# Nanobody substitutions against a Clostridium BppU N-terminal domain-containing protein

The target is a BppU N-terminal domain-containing protein from Clostridium.

Target sequence: MLEEYKYEIVNNNQNYNILKITITNNTVCDYVTINIYDLTDGESILVFQNQYYITPCSTKVIFFPLVINNYDDYRIIENFQVTYAAQSPCTQVSTMILYDAQLNDF

Starting nanobody, numbered sequentially along the chain: QVQLQESGGGLVQAGGSLRLSCTTSGFTYPIYIVSWFRQAPGEEREFVGRILTPDDNTRYADSVKGRFTISRDNAKNTFYLQMNSLKTEDTAVYYCAALVFRESDLYWGQGTQVTVSS

A model of the two together, with the target as the first chain:
């Protein structure tokens, strides 16, 4: 049975930001499911879900805009939750907000 | 196929100007951000500047502020890097990179060489 781990993160500056998610496992291969929920309106709305295959001694980095694009309208995601499910307890998932949408760490 | 293609590089004397273009094609989702980077031989890749598509907000590295300007032309699916008052230390391969909405992948161009002679 996969265990689900949770991060609750507040994006409280009213800017266009990027969520950086880093996935590593230094010992075994793994499948990691990443979910991102928008909590801004007091409801939990799934806005991103994907599964990644991770090989040992490798790093997978993903970037997610903390903005919803609804046609000609943009809405900042102010409160969000990242959850992940991995089969290995050695899989590490970390999150970081890149404020001001800089790609310095690309 | 998704592509970013840089163009406009070349040889220019110090104090001169060049305009680089980053032409985008094949994207399924709107672009959220375009960033310019540069890399000189034997050095780490350096951030130059970026433009956000929701509001066209720009930000620049301190080394290029006041000399470089990023803009876009949506009709041509092209982002520009206007480089003025060029210095020999601006010599590098310049790359554009893009992040799109709803995707987690960062897309890179192939690069264009800029050489500034004294």
């Amino acid at each position: 049975m996969l265990e689900e781990y949770k991060y609750e993160i507040v994006n409280n500056n009213q800017n266009y930001n990027i969520l950086k998610i880093t996935i590593t496992n230094n010992t075994v291969c793994d499948y990691v499911t990443i979910n991102i929920y928008d909590l801004t309106d007091g409801e939990s709305i799934l806005v991103f879900q994907n599964q990644y295959y991770i090989t040992p001694c490798s790093t997978k980095v993903i970037f997610f805009p903390l903005v919803i694009n609804n046609y000609d309208d943009y809405r900042i995601i102010e409160n969000f939750q990242v959850t992940y499910a991995a089969q290995s307890p050695c899989t590490q998932v970390s999150t970081m907000i890149l404020y001001d949408a800089q790609l310095n760490d690309f | 196929q998704v592509q970013l293609q840089e163009s406009g590089g070349g040889l220019v004397q110090a104090g001169g100007s060049l305009r680089l273009s980053c032409t985008t094609s094949g994207f399924t989702y709107p672009i959220y951000i375009v960033s310019w980077f540069r890399q000189a031989p034997g050095e780490e890749r350096e951030f130059v500047g970026r433009i956000l598509t929701p509001d066209d907000n720009t930000r620049y590295a301190d080394s290029v502020k006041g000399r470089f300007t990023i803009s876009r032309d949506n009709a041509k699916n092209t982002f520009y890097l206007q480089m003025n008052s060029l210095k020999t230390e601006d010599t590098a391969v310049y790359y554009c990179a893009a992040l799109v909405f709803r995707e987690s992948d960062l897309y890179w161009g192939q690069g264009t060489q800029v050489t500034v002679s004294s």

All structures and changes in binding described here are computed estimates, not measurements.

## S104F

The S104F mutant shows a loss of predicted affinity relative to its parent, the starting design. In the binder's CDR3, Ser104 lies against target Phe48 and Ile62, hydrogen-bonds to Tyr52 and pairs its backbone with that of Phe63. Phenylalanine adds packing against target Phe63, Phe64 and Pro65 but loses both hydrogen bonds. Its bulk may hold the two backbones apart.

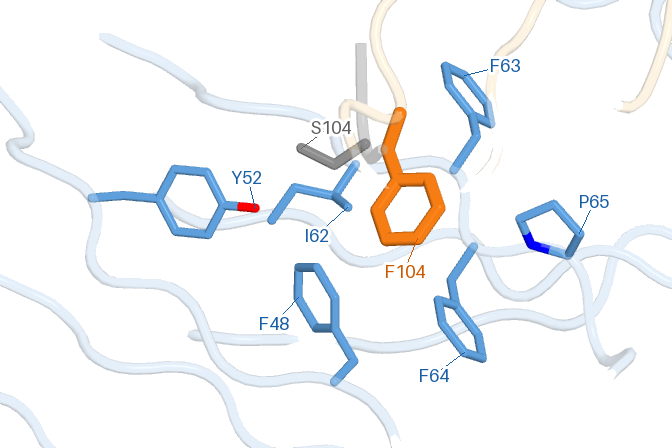
S104F, with the old side chain gray, the new one orange and target residues, including Phe48, Tyr52 and Phe63, blue. Each close-up shows one of several predicted models, with close polar atoms joined by dashes; only those that persist from model to model count as bonds in the text.

## P54F

With P54F, the binder is predicted to underperform the parent. Both proline and phenylalanine at this CDR2 position touch target Tyr16 and Tyr74. However, binder Tyr32 loses its packing with target Tyr16 and its hydrogen bond to the Asn17 backbone, suggesting that the larger ring disturbs a neighbour.

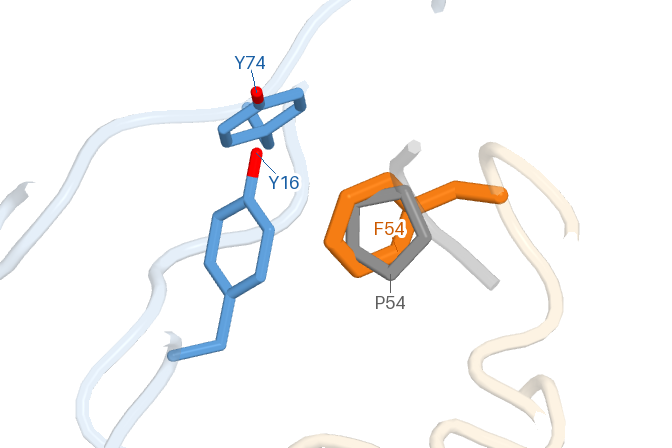
P54F beside target Tyr16 and Tyr74.

## S104A

S104A is expected to make the nanobody a tighter binder than the parent. Alanine gives up the hydrogen bond to target Tyr52 but retains the packing with Phe48 and Ile62 and the backbone bond to Phe63. A methyl group probably suits these hydrophobic surroundings better than a hydroxyl, while still letting the backbones pair. This mutant becomes the parent.

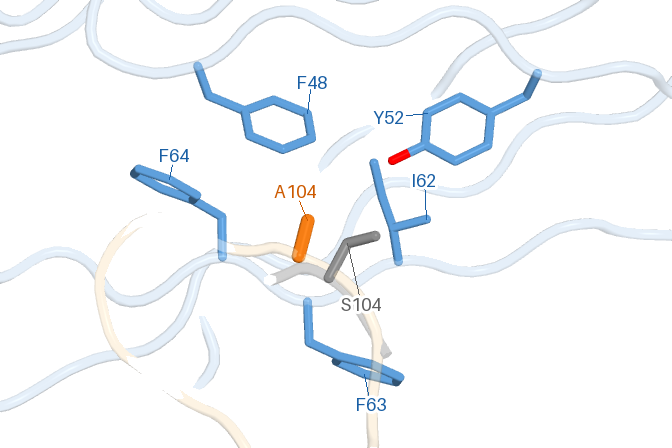
S104A among target Phe48, Tyr52, Ile62, Phe63 and Phe64.

## Y32L

Computed binding is much worse with Y32L. In CDR1, Tyr32 spans target Tyr16, Ile18, Pro65 and Val67 and hydrogen-bonds to the Asn17 backbone. Leucine, shorter and without a polar group, reaches only Pro65 and Val67. Hydrophobic character alone appears insufficient here.

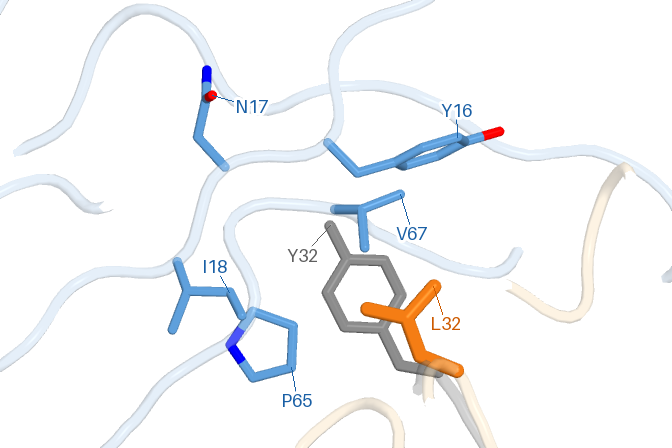
Y32L with target Tyr16, Asn17, Ile18, Pro65 and Val67.

## V100G

Here V100G keeps predicted binding about steady. Val100 in CDR3 only grazes target Pro65, as does glycine, so the side chain seems to contribute little to the interface. The parent retains valine.

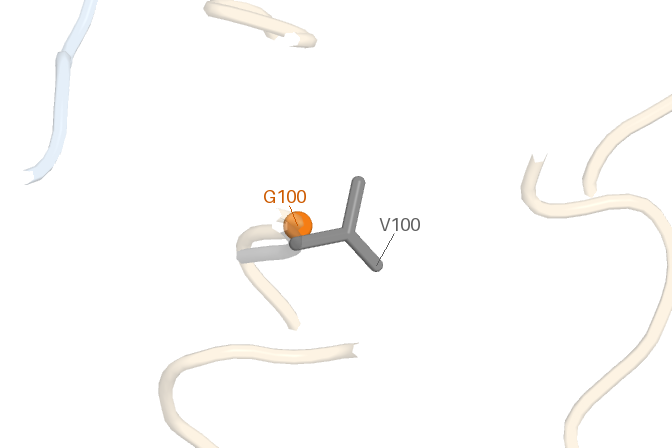
V100G, with no target residue near enough to be drawn.

## E103F

Against the parent, the E103F mutant loses heavily on predicted affinity. Glu103 in CDR3 makes only marginal contact with target Phe48, Phe63, Phe64 and Pro65, and phenylalanine merely brushes Phe63. Binder Tyr32 loses its bond to the target Asn17 backbone, but the contacts at position 103 do not explain so large a drop.

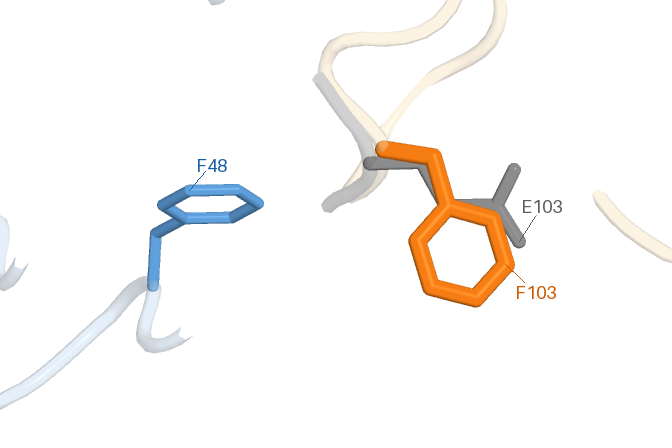
E103F near target Phe48.

## F101Y

The F101Y mutant gives a loss in computed affinity. Phe101 in CDR3 rests against target Val67, Asn69 and Tyr74. Tyrosine keeps the first two but leaves Tyr74, and binder Tyr32 loses its bond to target Asn17. Accommodating the added hydroxyl may shift the ring.

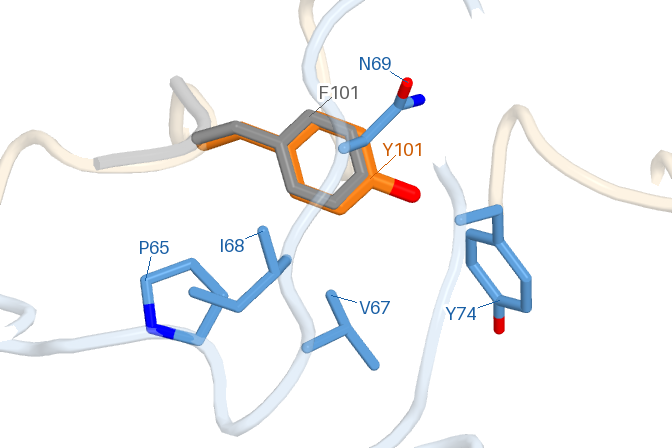
F101Y beside target Val67, Asn69 and Tyr74.

## F101W

With F101W, the binder is predicted to fall far short of the parent. Tryptophan forms a hydrogen bond to the backbone of target Val67 but gives up the packing with Val67, Asn69 and Tyr74. Binder Tyr32 again loses its bond to target Asn17. The indole is probably too large to sit where the phenyl ring does.

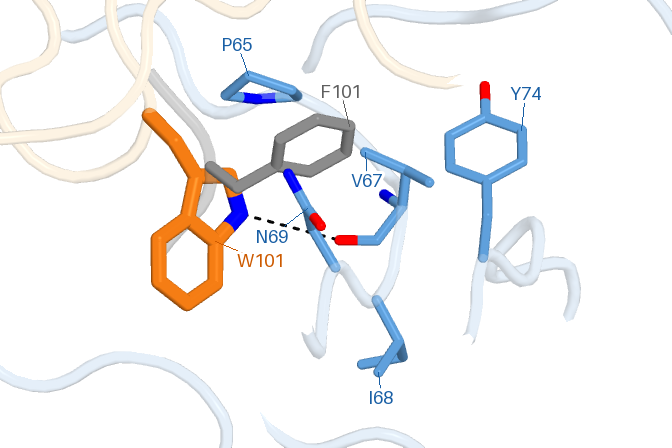
F101W with target Pro65, Val67, Ile68, Asn69 and Tyr74.

## P54Y

P54Y is expected to make the nanobody a looser binder than the parent. Tyrosine keeps proline's contact with target Tyr74 but not with Tyr16. Binder Asp55 and Asn57 gain interactions with Tyr16, yet these apparently fail to compensate. As with P54F, binder Tyr32 loses its hold on target Tyr16 and Asn17.

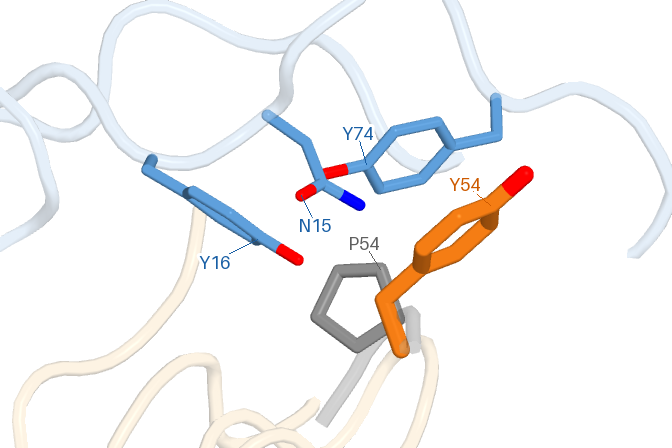
P54Y near target Asn15, Tyr16 and Tyr74.

## L106V

Modelled binding improves with L106V. Leucine and valine at this CDR3 position both contact target Phe63 and the target's C-terminal Phe106. The contacts are unchanged and do not explain the gain, although a shorter, beta-branched side chain may be easier to fix in place. L106V joins S104A in the parent.

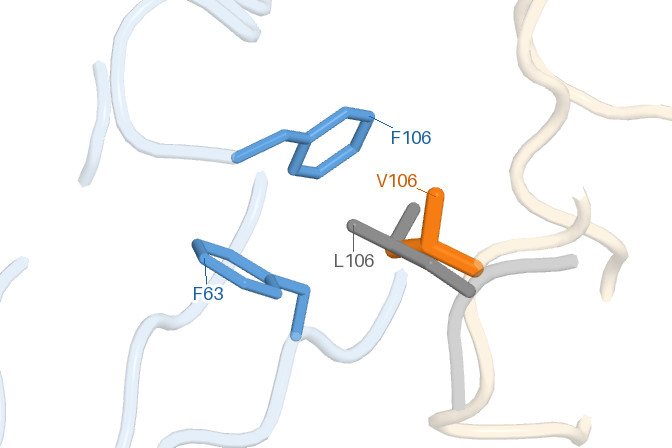
L106V with target Phe63 and Phe106.

## S35R

Here S35R raises predicted binding. Ser35 in CDR1 scarcely reaches target Leu103, whereas arginine lies against target Phe106 and hydrogen-bonds to its backbone. The long side chain plausibly helps secure the end of the target chain.

Other contacts rearrange as well. Binder Ile33 moves from target Ile18 and Leu103 to Phe106, binder Phe37 moves from target Phe106 to Asp105, and binder Tyr32 gains a hydrogen bond to the target Tyr16 backbone. The parent now carries S35R, S104A and L106V.

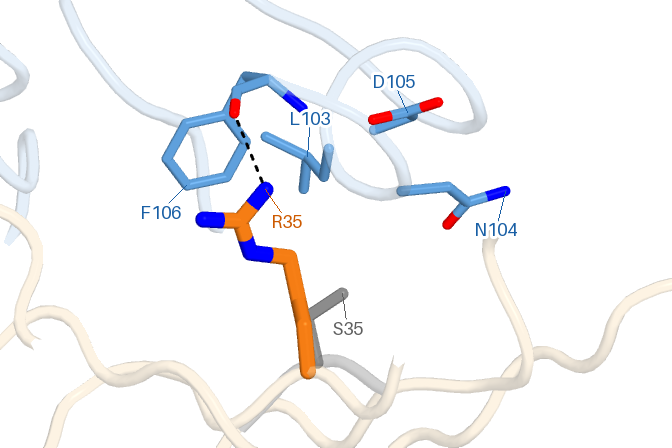
S35R beside target Leu103, Asn104, Asp105 and Phe106.

## Y32S

The Y32S mutant shows a large loss of predicted affinity. Serine hydrogen-bonds to target Tyr16 and still touches Pro65, but loses the packing with Tyr16, Ile18 and Val67 and the bond to Asn17. Binder Pro54 and Asp55 also leave target Tyr16, and binder Phe101 leaves target Tyr74, suggesting that the ring at position 32 organizes this whole patch.

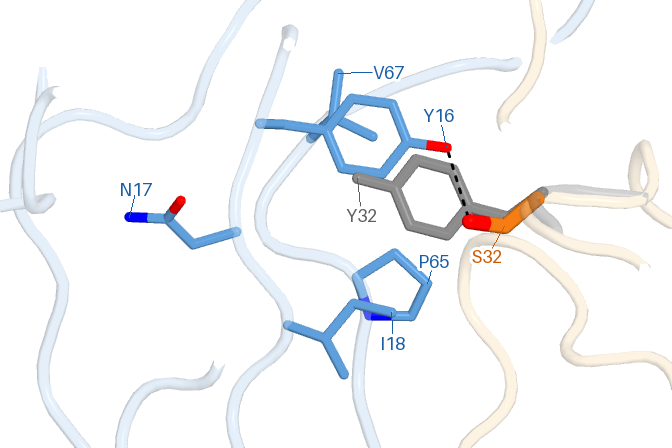
Y32S among target Tyr16, Asn17, Ile18, Pro65 and Val67.

## D55Y

With D55Y, the binder is predicted to perform far below the parent. Asp55 in CDR2 sits against target Tyr16. The mutant cannot be placed reliably on the target, so there are no new contacts to interpret.

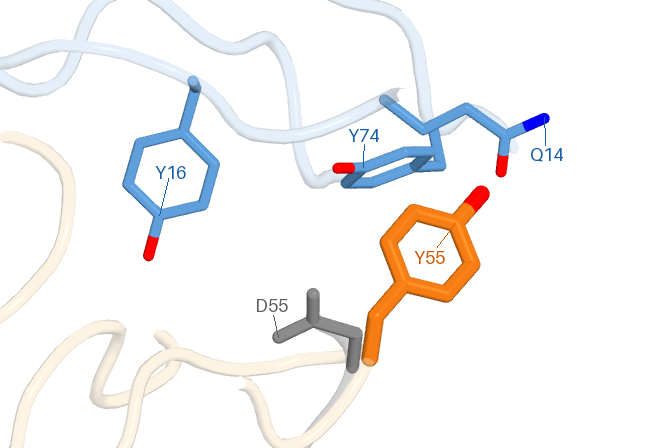
D55Y near target Gln14, Tyr16 and Tyr74.

## D55F

D55F is expected to make the nanobody a much looser binder than the parent. Its binding geometry is uncertain, leaving the fate of the contact with target Tyr16 unknown. Together with D55Y, this suggests that the loop needs aspartate's small size or its charge, though the two mutants cannot tell these apart.

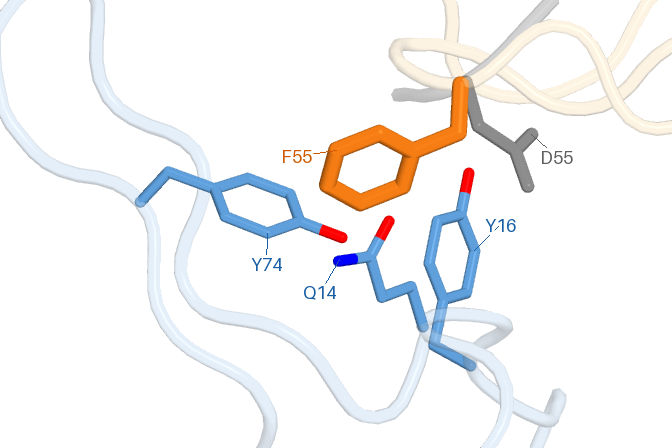
D55F with target Gln14, Tyr16 and Tyr74.

## Y32R

Computed binding worsens sharply with Y32R, and no dependable model of the complex emerges. A flexible, charged side chain is presumably a poor replacement for the ring that covers target Tyr16, Ile18, Pro65 and Val67 in the parent.

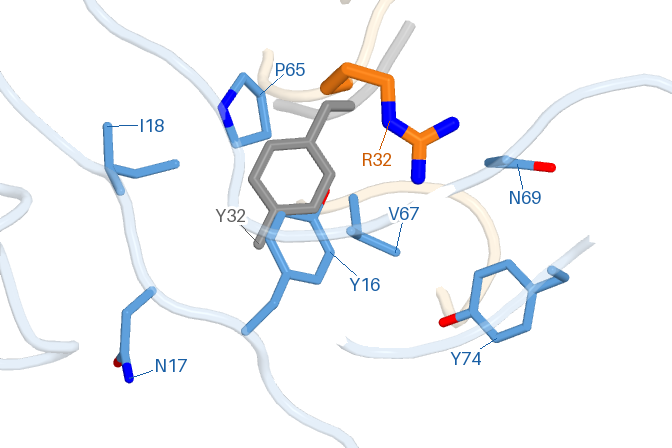
Y32R among target residues including Tyr16, Ile18, Pro65 and Val67.

## F101H

Here F101H lowers predicted binding. Histidine stays against target Val67 and Asn69 and adds a hydrogen bond to Asn69, but, like tyrosine and tryptophan, it loses Tyr74. The added polar contact seems worth less than the phenyl ring's packing.

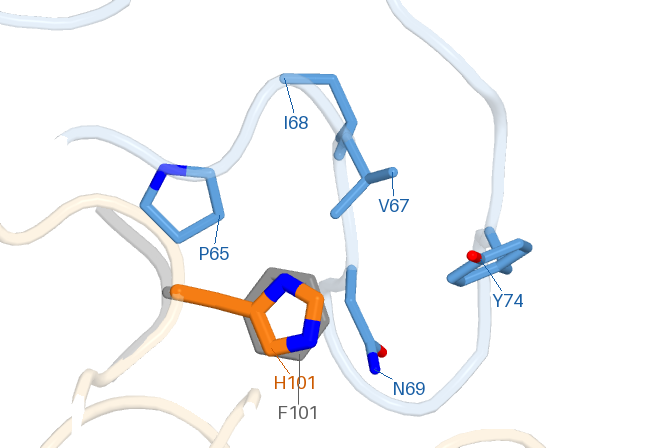
F101H beside target Val67, Asn69 and Tyr74.

## Y32L with S35R, S104A and L106V

Against the current parent, the Y32L mutant again loses heavily on predicted affinity. Tyr32 now hydrogen-bonds to the backbones of both target Tyr16 and Asn17, which a leucine side chain cannot do. This time the mutant's placement is too uncertain to assign contacts. The added S35R and L106V substitutions evidently do not make the tyrosine dispensable.

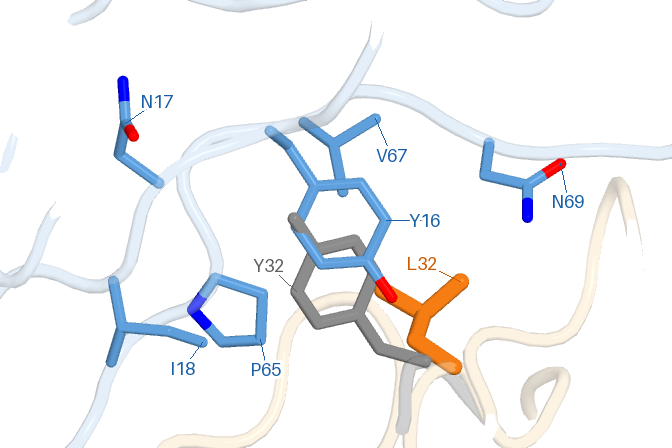
Y32L with target Tyr16, Asn17, Ile18, Pro65, Val67 and Asn69.

## P54I

The P54I mutant gives a loss in modelled affinity. Isoleucine retains target Tyr16 and Tyr74 and additionally reaches Val67. However, binder Tyr32 loses its packing with target Tyr16 and its bond to Asn17. All three replacements for Pro54 share this effect, so the compact, rigid proline probably helps keep Tyr32 seated.

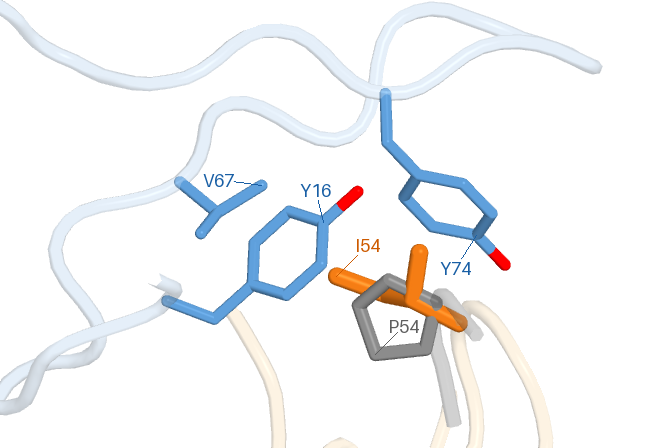
P54I beside target Tyr16, Val67 and Tyr74.

## The S35R, S104A and L106V design

The best design of the series combines S35R, S104A and L106V. It is predicted to bind far better than the starting nanobody, and its interface is modelled with confidence.

Final sequence: QVQLQESGGGLVQAGGSLRLSCTTSGFTYPIYIVRWFRQAPGEEREFVGRILTPDDNTRYADSVKGRFTISRDNAKNTFYLQMNSLKTEDTAVYYCAALVFREADVYWGQGTQVTVSS

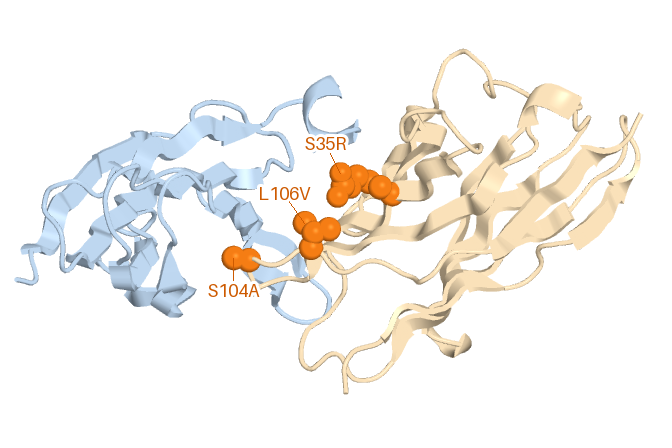
The final complex, with the target pale blue, the binder pale orange and the side chains that differ from the start as orange spheres.

The predictions favor a binder that covers the target patch around Tyr16, Val67 and Tyr74 with closely fitted rings. This means tyrosine at binder position 32 for both packing and hydrogen bonds to the target backbone, phenylalanine at 101 to reach target Tyr74, and proline at 54 with aspartate at 55. Near target Phe48, Ile62 and Phe63, they favor small nonpolar side chains, with alanine at binder position 104 preserving backbone pairing and valine preferred to leucine at 106. At the target's C terminus, they favor the reach and hydrogen bonding of arginine at binder position 35.

The predictions disfavor leucine, serine or arginine at binder position 32, larger or more polar rings at 101, bulkier residues at 54, and the aromatic replacements tried at 55, 103 and 104. A new contact appears to be a poor trade when it unseats binder Tyr32 or breaks the backbone pairing with target Phe63.